Refining a nanobody against a YlxR family protein

The starting design is a 121-residue nanobody that sits against an arginine-rich face of its target, a YlxR family protein from Actinomycetes. All structures and outcomes here are computed predictions, with no binding measurements behind them.

Target: MVSPNRSRKGSARAQPVRTCIGCRDRVTPSELIRIVAVVSGSAVTAVPDPRRSAPGRGAHLHPSLACLELAVRRKAFTRALRVEGQIELAAVKAYLGDPEGSLTSPPDQVSSTTTSPPGGAHR

Starting design: QVQLQESGGGLVQAGGSLRLSCAASRSLSSIDEMNWYRQPPGMQRELVATIHSNGNIIYADSVKGRFTISRDRARNTVYLQMNSLKPEDTGVYYCNAAIEVGPDYDFDQYWGQGTQVTVSS

Co-folded model of the target and the binder:
């Protein structure tokens, strides 16, 4: 019998899983939000990808401020997304404060970007 | 596998100090992060401090300036010096070792059994 330490409720599963970049628990992908990096000039922005439709590397996070704070303290976004420099988290913070708004994007940005070209600065 | 053994918990009055120790069963150079977490009564476990293998250190805001994480590589031991303790610091303190596996920001985590810290007012 191989059980995780007392830090987990159950056992590790053999199903496809993702690691939360905050708490580092391995959970089913449906429990997490996917986040991608968008690079525009010198700016790097973390952008929620709740439909999991953006191509490229993603990071996964429990949709909670606790896991966001852990991820920020660990500089996990830059490492998980393999980007350098400061990363802007305003969009992730907004998503976590208004999860329903993830389906109805702010006035004219997120959904169009996700369905049009593959993110990034027009590449 | 990594086995972790915590010690140093106990009962202390507010304003006092404790030093927690966590001995690892393998070289600290083979472990990417050593962490201290705590679980206050009736609450979720929260990160207190991290020391990375490269020496980088991270603290929770609530403990900055009062707690110090350090390591002794020769003894494979990580310490948490806790000064100016407050009743809010009461909880079970867990040592955690994290080893990155593969390229996709995934970790094997290993946990100690925890040591109780109780801060009386």

Residues are numbered sequentially along each chain, not by an antibody scheme. The binder's CDR3 loop supplies much of the interface: Y105 lies against target I21, A76, R79 and A80, while E100, D104 and D106 form salt bridges with target R79, R57 and R26, respectively. In CDR1, E33 pairs with target R24 and R74, and binder Y37, L47 and I58 also gather around R74.

The first variant, E33Q+T50N, greatly underperforms the starting design in silico. Binder E33 had paired with target R24 and R74, while T50 only grazed R74; the variant cannot be placed reliably. Glutamine keeps glutamate's shape without its charge, a plausible cost, though the two replacements are not tested separately.

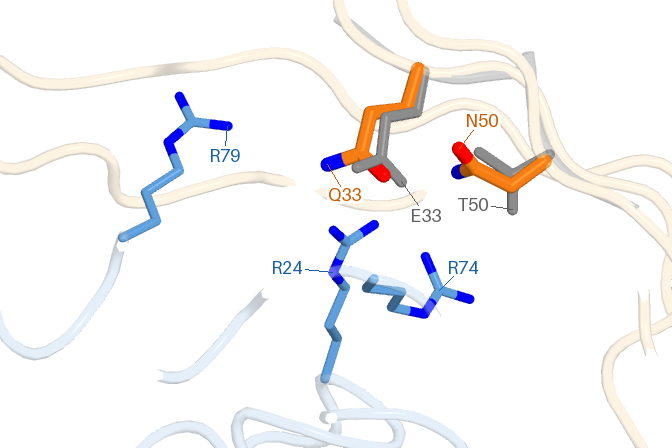
E33Q+T50N laid onto the earlier pose, with old side chains gray, new ones orange, and target R24, R74 and R79 blue. Here and below, any dashes link polar atoms that lie close in one sampled model; some don't hold up in repeat predictions, and the text doesn't count them.

With Y105W, predicted binding is much weaker than for the starting design. Besides its packing, the tyrosine had hydrogen-bonded to target R24. Tryptophan is larger and has no hydroxyl, so it may not fit this arrangement, but there is no dependable pose to inspect.

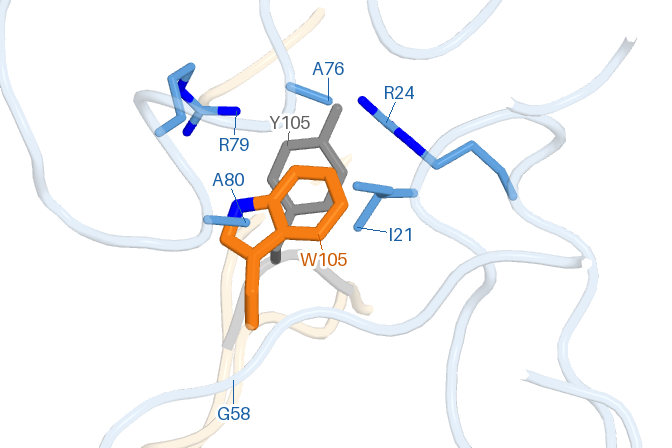
Y105W with target I21, R24, A76, R79 and A80.

N56E+D106N outperforms the starting design in silico. In CDR2, N56 had no lasting contact, whereas E56 forms a salt bridge with target R79. In CDR3, D106 had bonded to target T19 and R26; N106 hydrogen-bonds to the backbone of target V17 and T19 and rests against R18. Unlike a carboxylate, an amide can donate hydrogen bonds as well as accept them, which suits exposed backbone.

The pose shifts too: binder H52 gains target R79 and binder E100 gains target R82, while binder E33 loses target R74. Neither replacement can take the credit alone, and both carry forward in the best design so far.

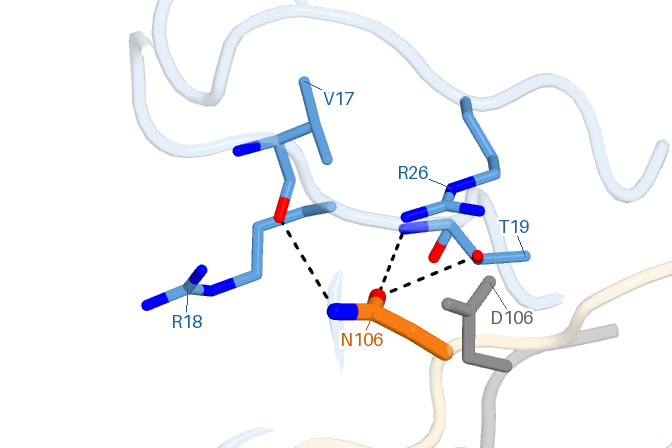
D106N with target V17, R18, T19 and R26.

Y105W, made on this new background, is expected to give a far weaker binder. Either ring touches target I21, R79 and A80, but binder P103 loses its backbone hydrogen bond to target R57. The extra bulk may disturb the loop without reaching anything new.

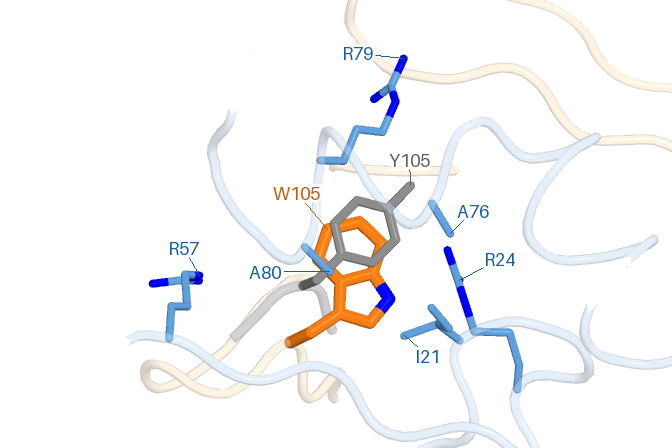
Y105W beside target I21, R57, R79 and A80.

The modelled interface deteriorates sharply with D104Q. In the best design so far, binder D104 forms a salt bridge with target R18, whereas glutamine only brushes R18 and R57. Losing the charge among these arginines is a likely cause.

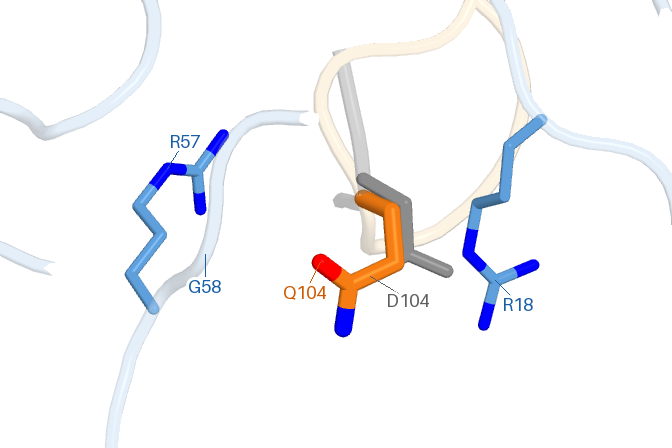
D104Q with target R18, R57 and G58.

D104E+F107A underperforms by a wide margin in silico. The longer acid trades the salt bridge with target R18 for one with R34 and hydrogen-bonds to the backbone of target G58. Binder A107 keeps the backbone bond to target T19 and adds one to R26, but loses phenylalanine's packing against R24. The new contacts look reasonable; lost packing may outweigh them, but the cause is not isolated.

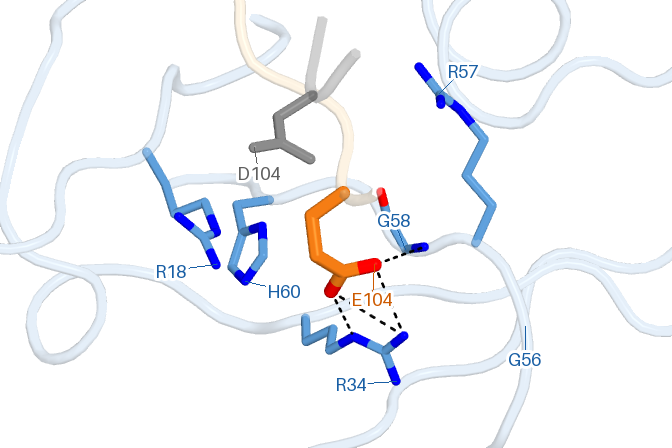
D104E with target R18, R34, G58 and H60.

For Q109D, predicted binding is far weaker. Binder Q109 had hydrogen-bonded to the backbone of target R24, and the variant has no well-defined pose. Aspartate is shorter and lacks the amide donor, so it probably cannot keep that bond.

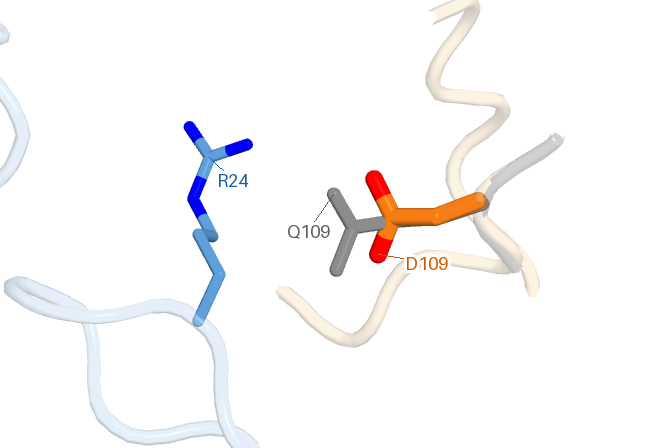
Q109D laid onto the earlier pose, next to target R24.

H52D is expected to be a much weaker binder. In CDR2, H52 had both leaned on target R79 and hydrogen-bonded to it; with aspartate, the placement becomes uncertain. An acid near arginine looks attractive, but binder E56 already supplies one, and the ring's fit may matter more.

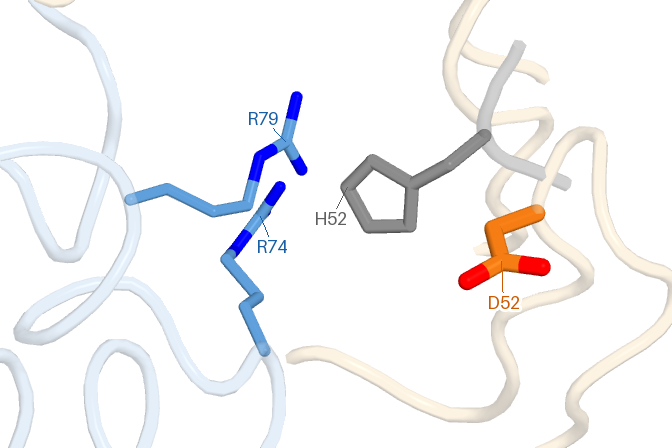
H52D with target R74 and R79.

With H52W+Y105E, the modelled interface deteriorates greatly. Binder W52 lies against target R74 instead of R79. Binder E105 still touches target I21 and A80 and now forms a salt bridge with R79, while binder E56 loses its own bridge to that arginine. Binder P103 and D104 also lose their bonds to target R57 and R18. The new charge pair seems poor compensation, though either replacement could be responsible.

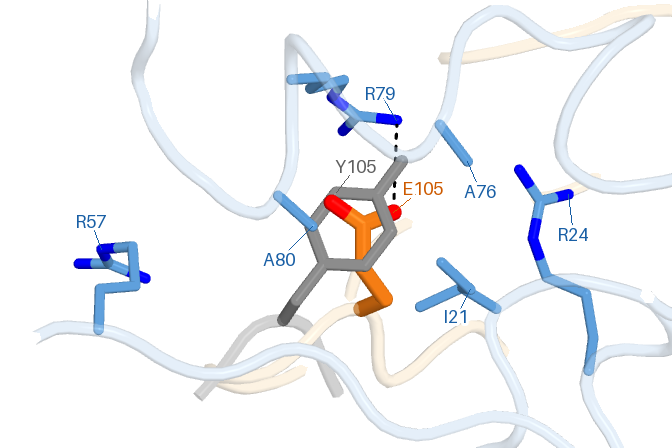
Y105E with target I21, R79 and A80.

P103D underperforms the best design so far in silico. Either residue makes the backbone hydrogen bond to target R57, and the acid adds no salt bridge. Binder Y105 gains contact with target R24 and A76, but binder F107 loses its backbone bond to target T19. Proline's rigidity may help hold the loop in register.

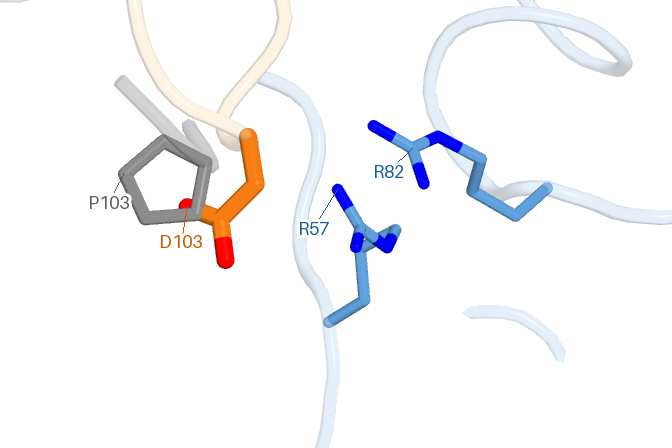
P103D with target R57 and R82.

Predicted binding is much weaker with Y105R+N106F, and no trustworthy pose emerges. The pair removes both the ring that lay on target I21, R79 and A80 and the amide that bonded to target V17 and T19. Either loss could matter, as could bringing a positive charge to a positive surface.

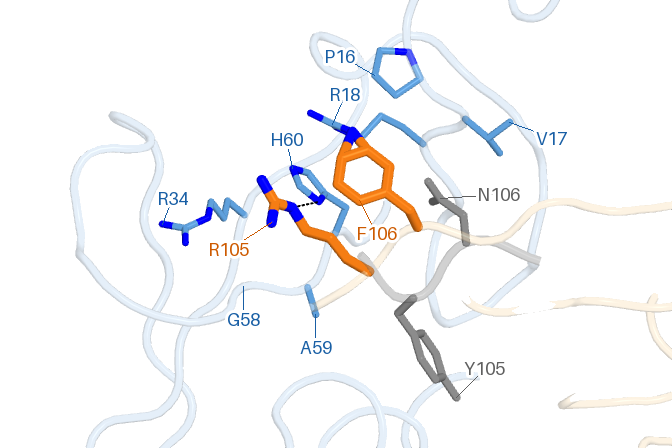
Y105R+N106F with target V17, R18, R34, G58 and H60.

Y105Q underperforms heavily in silico. Of tyrosine's partners, target I21, R79 and A80, glutamine keeps only A80, and binder P103 loses its bond to target R57. A flexible polar side chain probably covers this largely nonpolar patch poorly.

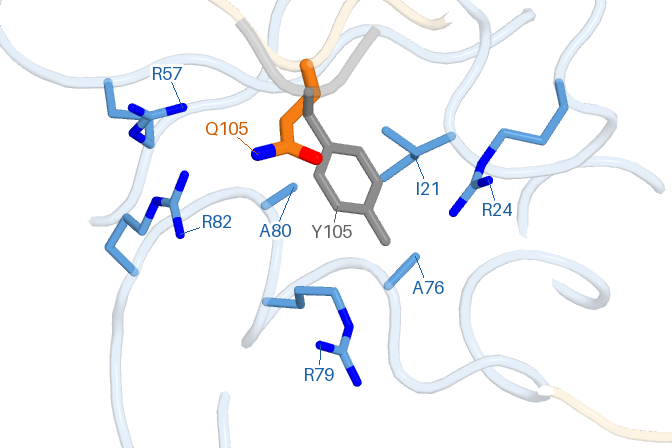
Y105Q with target I21, R57, R79 and A80.

With F107L, the modelled interface improves, making this the best design so far. Leucine keeps the backbone bond to target T19 and the packing against R24, and now also presses on T19. Nearby, binder D104 switches from target R18 to R34 and bonds to the backbone of G58, while binder Y105 leaves target R79. A smaller side chain that is still hydrophobic may let the loop settle more closely against the target's strands.

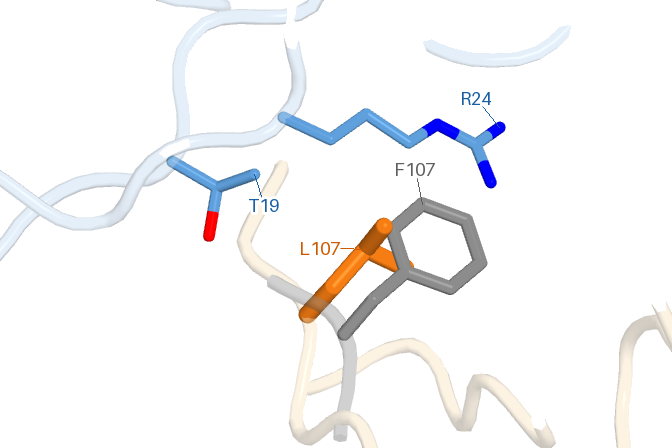
F107L with target T19 and R24.

E100W is expected to be a far weaker binder than that design. Salt bridges with target R57 and R82 give way to packing on I21 and A80, and the pose moves. Binder E56 and I58 pick up target K75, but binder P103 and D104 lose their bonds to target R57, R34 and G58. The tryptophan may be competing for the patch that binder Y105 already occupies.

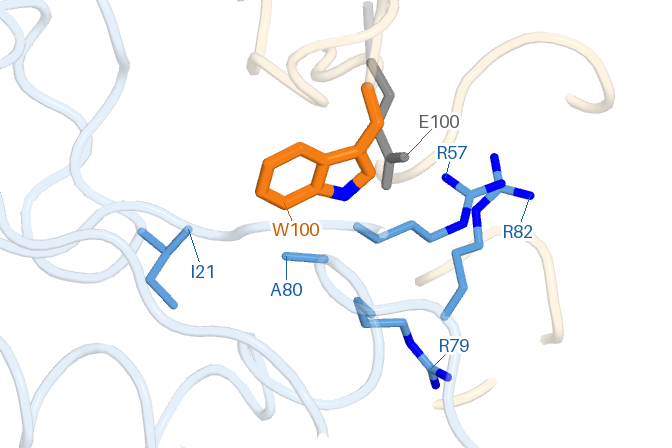
E100W with target I21, R57, A80 and R82.

Y105W, now made alongside L107, outperforms the best design so far in silico and is carried forward. Tryptophan keeps tyrosine's contacts with target I21, A59 and A80 and its backbone-to-backbone hydrogen bond with G58, and also reaches T19.

Why does a replacement that fared so poorly twice now help? This variant differs from the previous Y105W attempt only by F107L. With leucine present, the binder's ring at 105 has moved from target R79 toward A59, where there is plausibly room for a larger one. A replacement's value can depend on its neighbours.

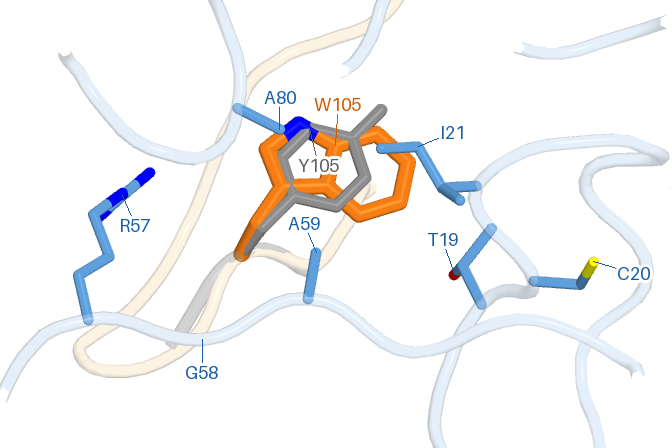
Y105W with target T19, I21, G58, A59 and A80.

D104Y makes predicted binding much weaker. The aspartate had paired with target R34, bonded to the backbone of G58 and nestled against G58 and H60; tyrosine merely lies on R18. Binder W105 also loses target G58 and A59, and binder E100 moves from target R57 to R79. This suggests that the small acid anchors the surrounding loop.

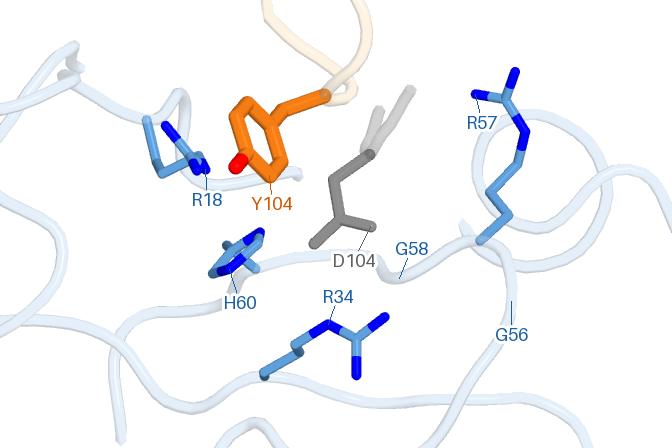
D104Y with target R18, R34, G58 and H60.

The D104T variant underperforms in silico. Threonine likewise exchanges target R34, G58 and H60 for R18, and binder W105 and E100 lose the same contacts as before. Since a small residue also does this, bulk alone is unlikely to be the explanation, which points to the missing carboxylate.

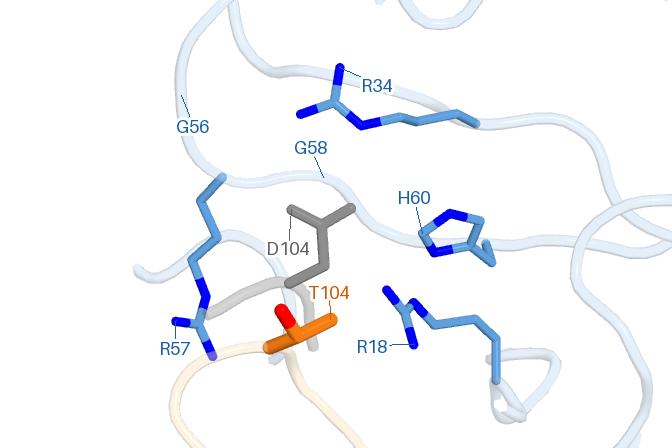
D104T beside target R18, R34, G58 and H60.

With D104P+L107I, the modelled interface deteriorates severely. Proline touches target R18 in place of aspartate's partners, while isoleucine keeps leucine's packing on target T19 and R24 and adds backbone bonds to T19 and R26. The pose changes, separating binder E33 from target R74 and breaking the bonds of binder E100 and P103 to target R57. The other variants at 104 make proline the likelier cause, but isoleucine is not tested alone.

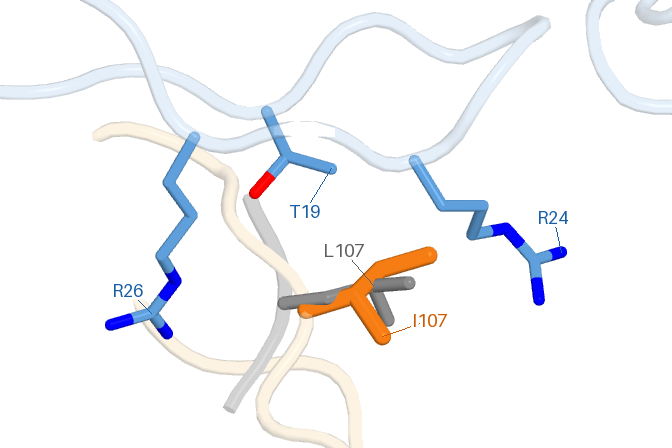
L107I with target T19, R24 and R26.

The best design overall carries N56E+Y105W+D106N+F107L. Its interface is modelled with confidence, and its predicted binding is far stronger than that of the starting design.

Final design: QVQLQESGGGLVQAGGSLRLSCAASRSLSSIDEMNWYRQPPGMQRELVATIHSNGEIIYADSVKGRFTISRDRARNTVYLQMNSLKPEDTGVYYCNAAIEVGPDWNLDQYWGQGTQVTVSS

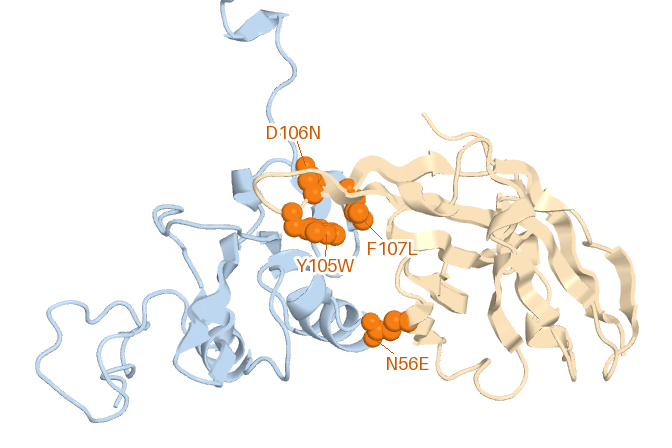
The final complex, with the target pale blue, the binder pale orange and the side chains that differ from the start as orange spheres.

The predictions favor a binder that meets this target's arginines with well-placed acids: E33 for target R24 and R74, E56 for R79, E100 for R57, and the short D104 for R34. Around them, they favor keeping binder H52 against target R79, proline at 103, and amides at 106 and 109 to bond with the target's backbone. The nonpolar patch at target I21, A59 and A80 is best served by an aromatic residue at binder position 105, with tryptophan preferred only once leucine occupies 107.

The predictions disfavor removing the acids at binder positions 100 and 104, and probably 33, or exchanging the ring at 105 for a flexible polar or charged side chain. They also disfavor adding negative charge indiscriminately: even on this positive surface, aspartate at binder position 52, 103 or 109 weakens predicted binding.